An isoleucine, branched and hydrophobic, ends the chain of the target, prophage CP4-57 regulatory protein (AlpA) from Gammaproteobacteria. It lies on a loop in a mostly helical site that mixes charged and nonpolar side chains. The binder is an antibody Fv, numbered sequentially along each chain. Every structure and outcome here comes from computational prediction, and none from a laboratory measurement.

Target sequence: MKIQTTTFIPVQRKPKDRLVRERECRAITGLARQRRWELEKQGKFPKRVYLGKRSVAWRLSDLEKWIEEVSENGLI

Starting design: VH: QITLKESGPTLVKPTQTLTLTCTFSGFSPSGSIVHDSWIRQPPGKALEWLALINPYGGAVNNPSLKSRLTVTKDTSKNQVVLTMTNMDPVDTATYYCARLDLDTQDEYWGQGTLVTVSS VL: DIQMTQSPSSLSTSVGDRVTITCRASQGINKDLAWYQQKPGKAPKLLIYEASSLASGVASRFSGSGSGTDFTFTISSLQPEDVATYFCQQSYTARRTFGQGTKLEIK

The predicted pose of the binder on its target:
């Protein structure tokens, strides 16, 4: 019928991957913006996706993977 | 207004597995994004955070408890479940569930349930 | 692991007095700190989030300040209903940690 999601790779699970913004990123990770930025600089948090000059987002799949790593390894 | 209630056994023997359920009732003020948490407090002692679960079922557990903790969320039942393996007398505490609404910054707590671990 | 150290551990003062409680983090936590009130036999109640923001429905006599490692919680004029244990909590790391608490009593 209608095909849409050409950007997302088919091996991903449902729900489909998407970009999330600041409020949802904080909800998913439980971390404030500055802490996430500090971790990103250390290579310990998913890199931001820039949507424009002042607009950032994260891939949901990256955040979910990060959650699993933190839970399994006890890392911050 | 939302209310939370912890339920499960109040007496557990050492080495047994504890399962606690947090049941949410009442209307959420919005379809807002929330954190749900488990926290415990041994009698007369400080609070200890156990776990946080996000709206999508991703959980972050207290690393000092290693793999003893499992937290799951069933939105169809309005429940969050804590499972804690290999209970020991030092795990005797009042166990709370809590919800933080990230849009309003309102935080709601259950009344708590005392779990005693003894022979 | 981030330790949260509160001072004093207990405090006895009079109605109407200004109360100050401090919380020191073992490392910088930006402003990711909350203050809670807990009355005996009750669940904790959030008073202050993000170091200085007043939670909904909380009386204006409560306030918080600080960033980094040093944080202050103030009751501008103590009321009888403020008898409780107060504690801070950091949310800077995934593992949240709480202070040991400050028991507040009225003389």

Each variant is compared with the working design, the best one so far, which at first is the starting design.

Heavy-chain L102K puts a positive charge in CDR-H3. The starting design has no reliable placement on the target, so the leucine's partners are unknown. The predicted effect is negative, and the placement stays uncertain. Lysine may be unwelcome at an arginine-rich site, though no contacts confirm this.

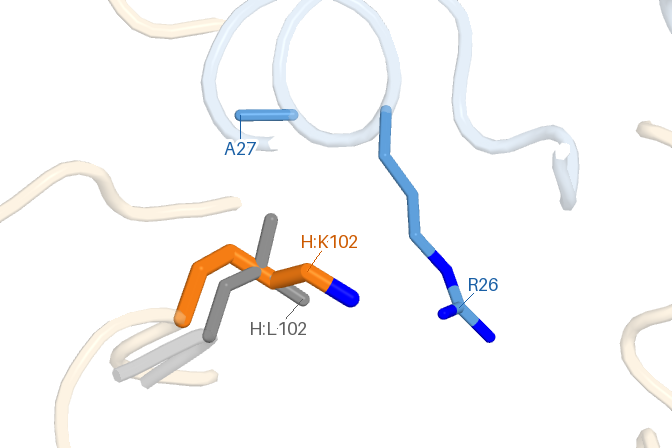
Heavy-chain L102K is shown with target R26 and A27, with the old side chain in gray, the new one in orange and target residues in blue. In every panel, a dashed line is a polar contact in that particular model; the text counts only contacts that most of the models share.

In CDR-H2, heavy-chain A59Q replaces a small residue, also without known partners, with a longer polar one. This variant scores below the working design. It too fails to dock convincingly, leaving the loss unexplained.

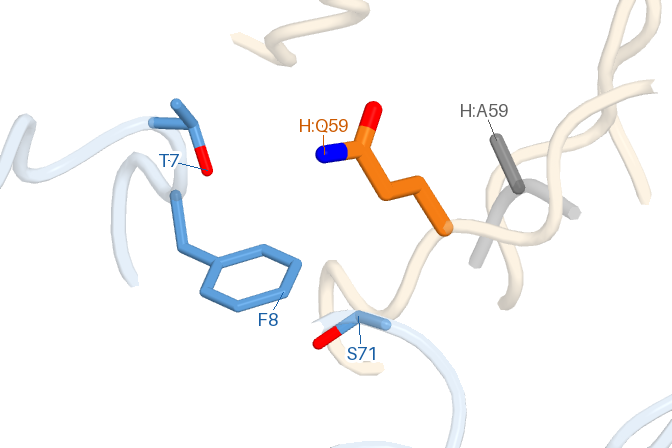
Heavy-chain A59Q is shown with target T7, F8 and S71.

Light-chain D32V trades a CDR-L1 aspartate, whose contacts are undefined, for a hydrophobic side chain. Predicted binding is about the same. The model does now place the antibody, with the valine just grazing target R26 and A32, perhaps too lightly to matter. The aspartate stays.

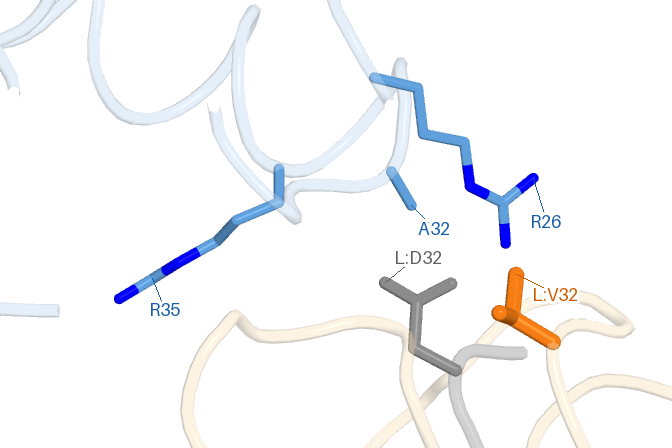
Light-chain D32V appears with target R26, A32 and R35.

Light-chain Y92T shrinks a CDR-L3 tyrosine that has no assignable contacts in the starting design. The result is a predicted loss. Threonine offers less reach and surface than an aromatic ring, but without a dependable complex that explanation is a guess.

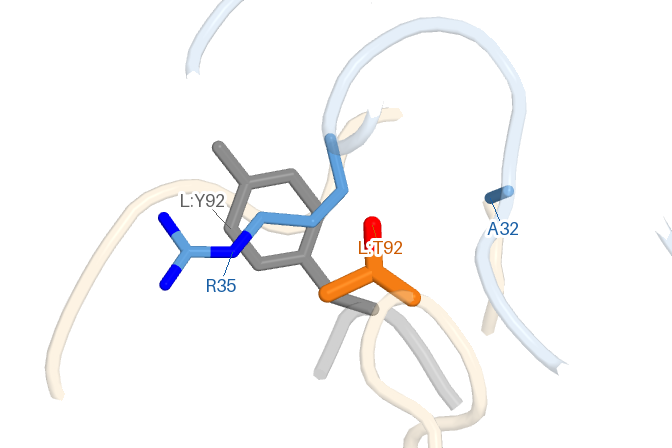
Light-chain Y92T is shown with target A32 and R35, with the old binder laid onto the new pose.

Light-chain Y92E gives the same position a negative charge. The variant scores about level with the working design and is not kept. The glutamate forms a salt bridge with target R35, which may compensate for the missing ring in a way threonine cannot.

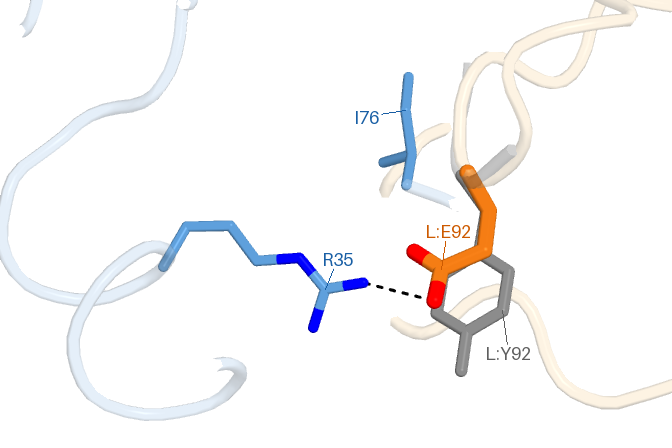
Light-chain Y92E is shown with target R35 and I76, with the old binder superimposed on the new pose.

Heavy-chain N54T swaps a CDR-H2 amide, its partners unresolved, for a branched side chain bearing a hydroxyl. The edit is predicted to impair binding. No trustworthy arrangement emerges to show why.

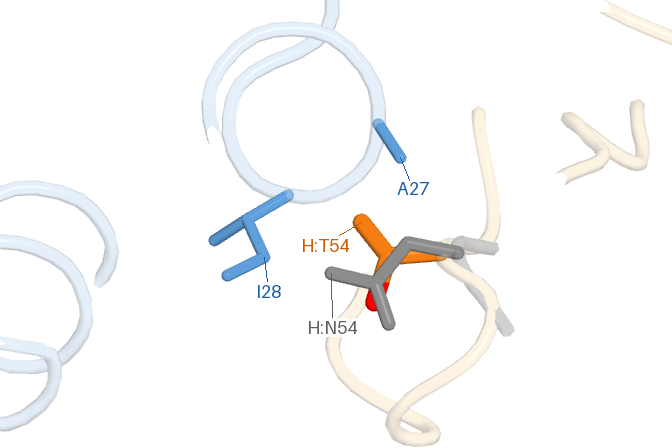
Heavy-chain N54T appears with target A27 and I28, with the old binder overlaid on the new pose.

Light-chain N30I makes a polar CDR-L1 position hydrophobic, and again the old residue's contacts cannot be read. This variant is predicted to bind worse. Its placement is doubtful, so the loss of a hydrogen-bonding group is only a possible cause.

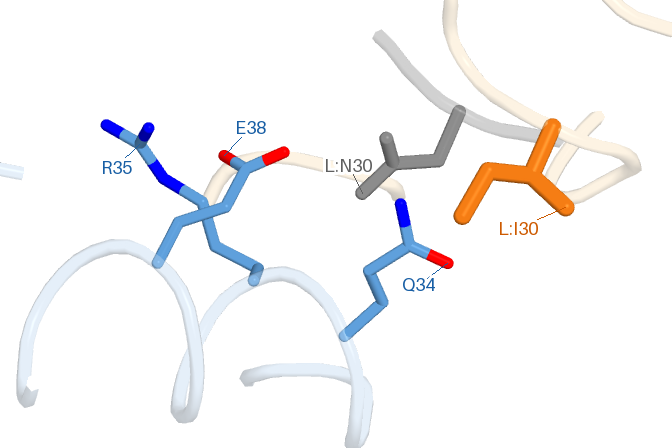
Light-chain N30I is shown with target Q34, R35 and E38.

Light-chain R96F exchanges a CDR-L3 arginine with no established partner for an uncharged ring. The predicted effect is negative. The complex remains too uncertain to supply a reason.

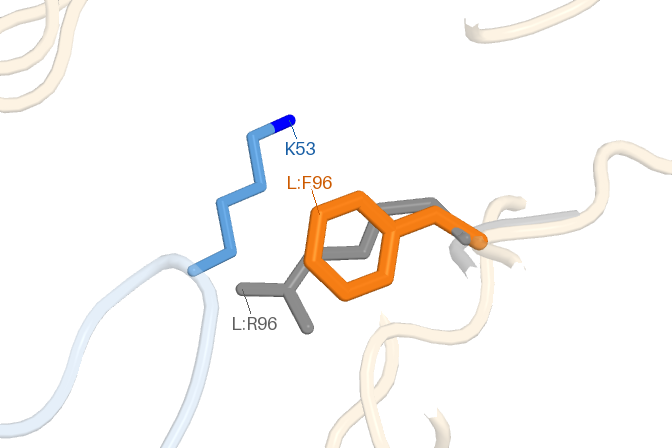
Light-chain R96F is shown with target K53, with the old binder laid onto the new pose.

Heavy-chain Y56H replaces a CDR-H2 tyrosine, likewise without defined contacts, with a smaller ring containing two nitrogens. The result is a large predicted gain. The antibody now docks confidently, and the histidine hydrogen-bonds to target R18 and E24 while resting against target I28 and L60. A compact polar ring plausibly suits this boundary between charged and hydrophobic residues, where tyrosine may be too long. This variant becomes the working design.

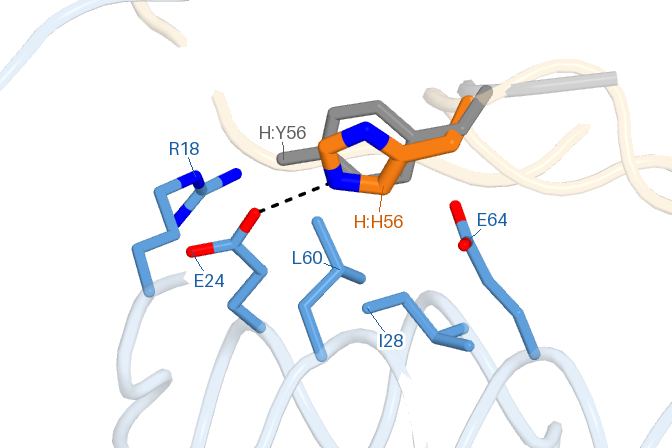
Heavy-chain Y56H is shown with target R18, E24, I28, L60 and E64.

Heavy-chain D103L changes a CDR-H3 aspartate that forms a salt bridge with target R23. The variant scores below the working design. Leucine lies against R23 but cannot pair with its charge. Elsewhere, heavy-chain P55 loses contact with target I28, and heavy-chain H56 loses its hydrogen bond to target R18. The new packing apparently does not repay the cost of a bulky nonpolar group here.

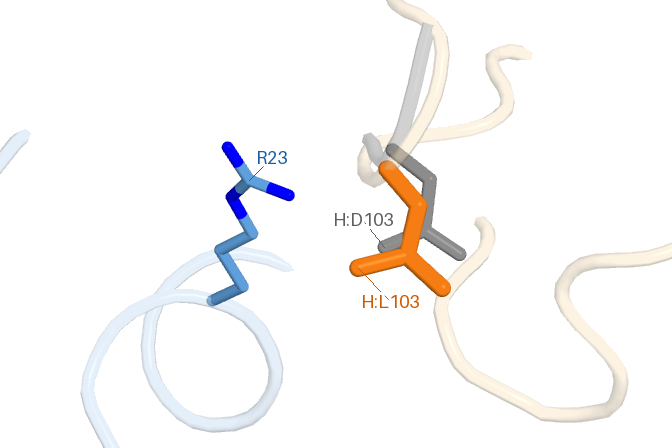
Heavy-chain D103L appears with target R23.

Heavy-chain D103G removes that same salt-bridging side chain altogether. This edit is predicted to improve binding and is carried forward. Glycine scarcely reaches target R23, the same two contacts disappear elsewhere, and heavy-chain H35 also stops packing against target A27. The contacts therefore do not explain the gain. Since both edits at this position give up the salt bridge, its loss alone cannot account for leucine's result. Glycine may instead relieve crowding or let the loop take a more favorable shape.

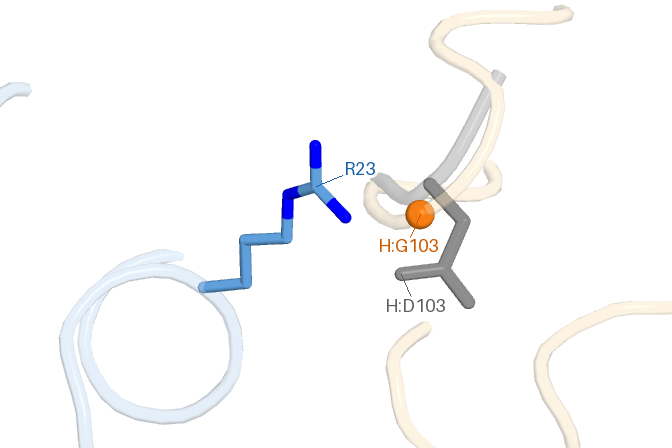
Heavy-chain D103G appears with target R23.

Heavy-chain V60L lengthens a CDR-H2 side chain that sits against target V70. The variant scores above the working design and takes its place. Leucine contacts target I67 and the terminal I76, and heavy-chain W49, heavy-chain P63 and light-chain A94 all gain packing against I76. The extra reach seems to help gather the target's tail into a hydrophobic cluster shared by both antibody chains.

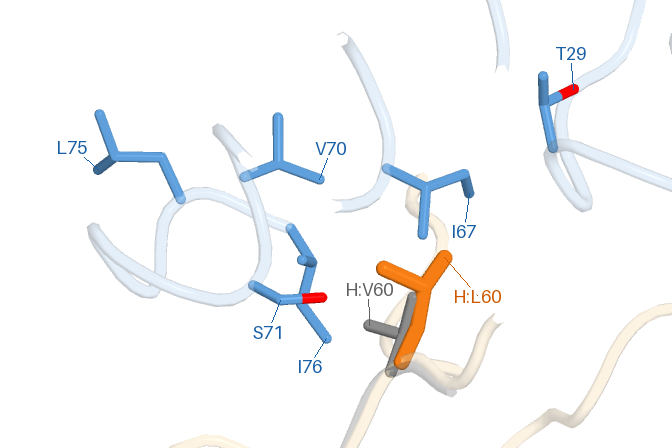
Heavy-chain V60L is shown with target T29, I67, V70, S71, L75 and I76.

Light-chain T93W puts a large ring in CDR-L3, where threonine only brushes target L31 and I76. A predicted loss follows. Tryptophan lies against target R35, and nearby contacts rearrange. Light-chain D32 gains a salt bridge to target R26 and packing against target A32, while light-chain S91 gains a hydrogen bond to R26. However, light-chain E50 loses its salt bridge to R26, and light-chain N30 loses its hydrogen bonds to target Q34 and E38. Making room for the ring probably costs more than the new contacts return.

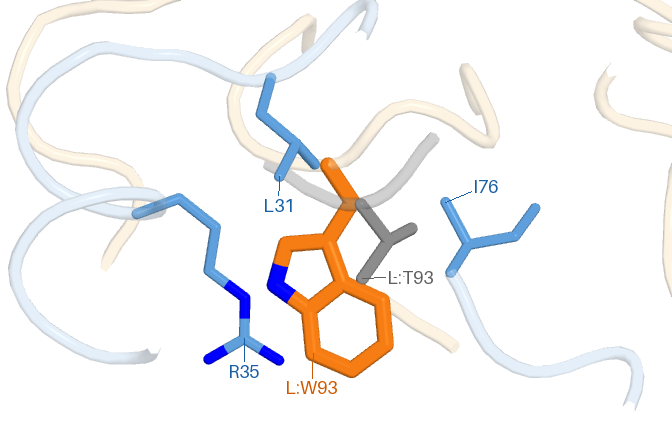
Light-chain T93W is shown with target L31, R35 and I76.

Heavy-chain L102H alters the CDR-H3 leucine, which in the working design rests on target R26 and A27. The predicted effect is neutral, and leucine is retained. Histidine covers the same residues, suggesting that the position accepts another mostly uncharged side chain of similar size. That would fit the loss with lysine, although lysine was tried in the starting design.

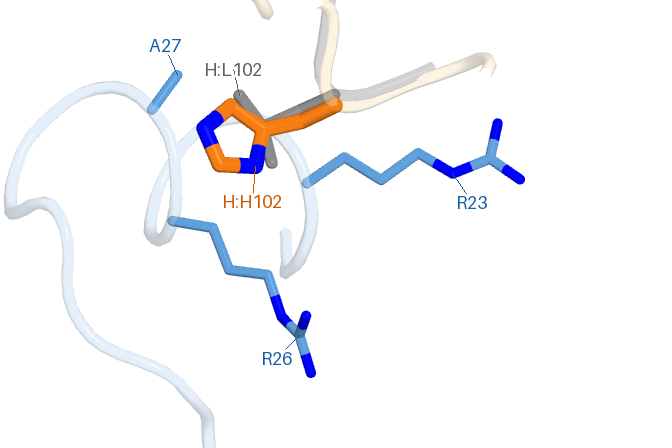
Heavy-chain L102H appears with target R23, R26 and A27.

Light-chain Y92W enlarges the CDR-L3 tyrosine, which now both packs against and hydrogen-bonds to target R35 and E38. Predicted binding is essentially unchanged, so tyrosine stays. Tryptophan spreads over target Q34, R35 and E38 without those hydrogen bonds, and light-chain N30 loses its own to Q34 and E38. Broader packing may offset the polar losses.

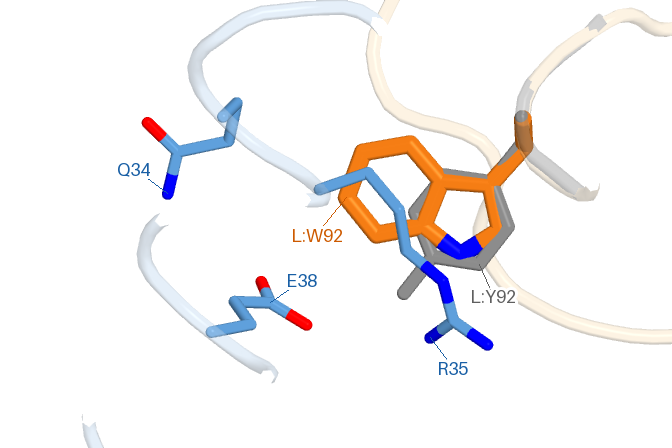
Light-chain Y92W is shown with target Q34, R35 and E38.

The best design overall carries heavy-chain Y56H+V60L+D103G and an unchanged light chain. It has a confidently modelled interface and is predicted to bind far better than the start.

Final design: VH: QITLKESGPTLVKPTQTLTLTCTFSGFSPSGSIVHDSWIRQPPGKALEWLALINPHGGALNNPSLKSRLTVTKDTSKNQVVLTMTNMDPVDTATYYCARLDLGTQDEYWGQGTLVTVSS VL: DIQMTQSPSSLSTSVGDRVTITCRASQGINKDLAWYQQKPGKAPKLLIYEASSLASGVASRFSGSGSGTDFTFTISSLQPEDVATYFCQQSYTARRTFGQGTKLEIK

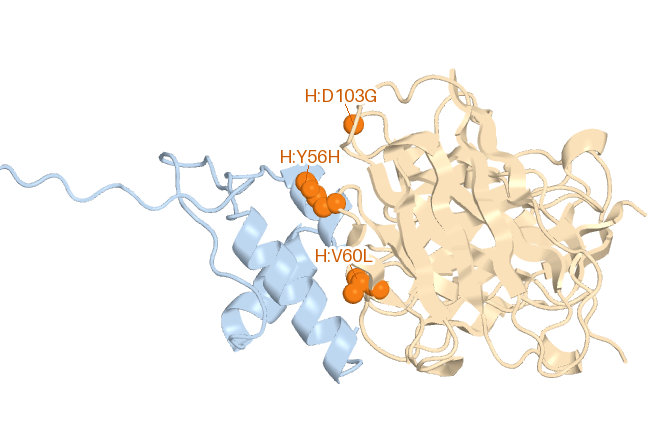
The whole final complex is shown with the target in pale blue, the binder in pale orange and the side chains that differ from the start as orange spheres.

Against this target, the predictions favor a compact polar ring at heavy-chain 56, hydrogen-bonding to target E24 and packing against I28 and L60. They prefer leucine to valine at heavy-chain 60, where it meets target I67 and joins heavy-chain W49 and P63 and light-chain A94 and R95 around target I76. In CDR-H3 they favor glycine at heavy-chain 103, even at the price of a salt bridge, and leucine or histidine at heavy-chain 102 to cover target R26 and A27.

Polar contacts complete the modelled interface. Heavy-chain H35, heavy-chain N54 and light-chain R96 hydrogen-bond to the target backbone at A27, I28 and G30, respectively, and heavy-chain A59 makes a backbone hydrogen bond with target S71. Light-chain E50 pairs with target R26, and light-chain N30 bonds to target Q34 and E38. Light-chain 92 appears to need a side chain that can engage target R35, through either a ring or a negative charge.

The predictions argue against lysine at heavy-chain 102, leucine at heavy-chain 103 and tryptophan at light-chain 93. They also disfavor heavy-chain N54T and A59Q and light-chain N30I, Y92T and R96F, although those edits, like the lysine, were assessed only in a design with no settled placement on the target.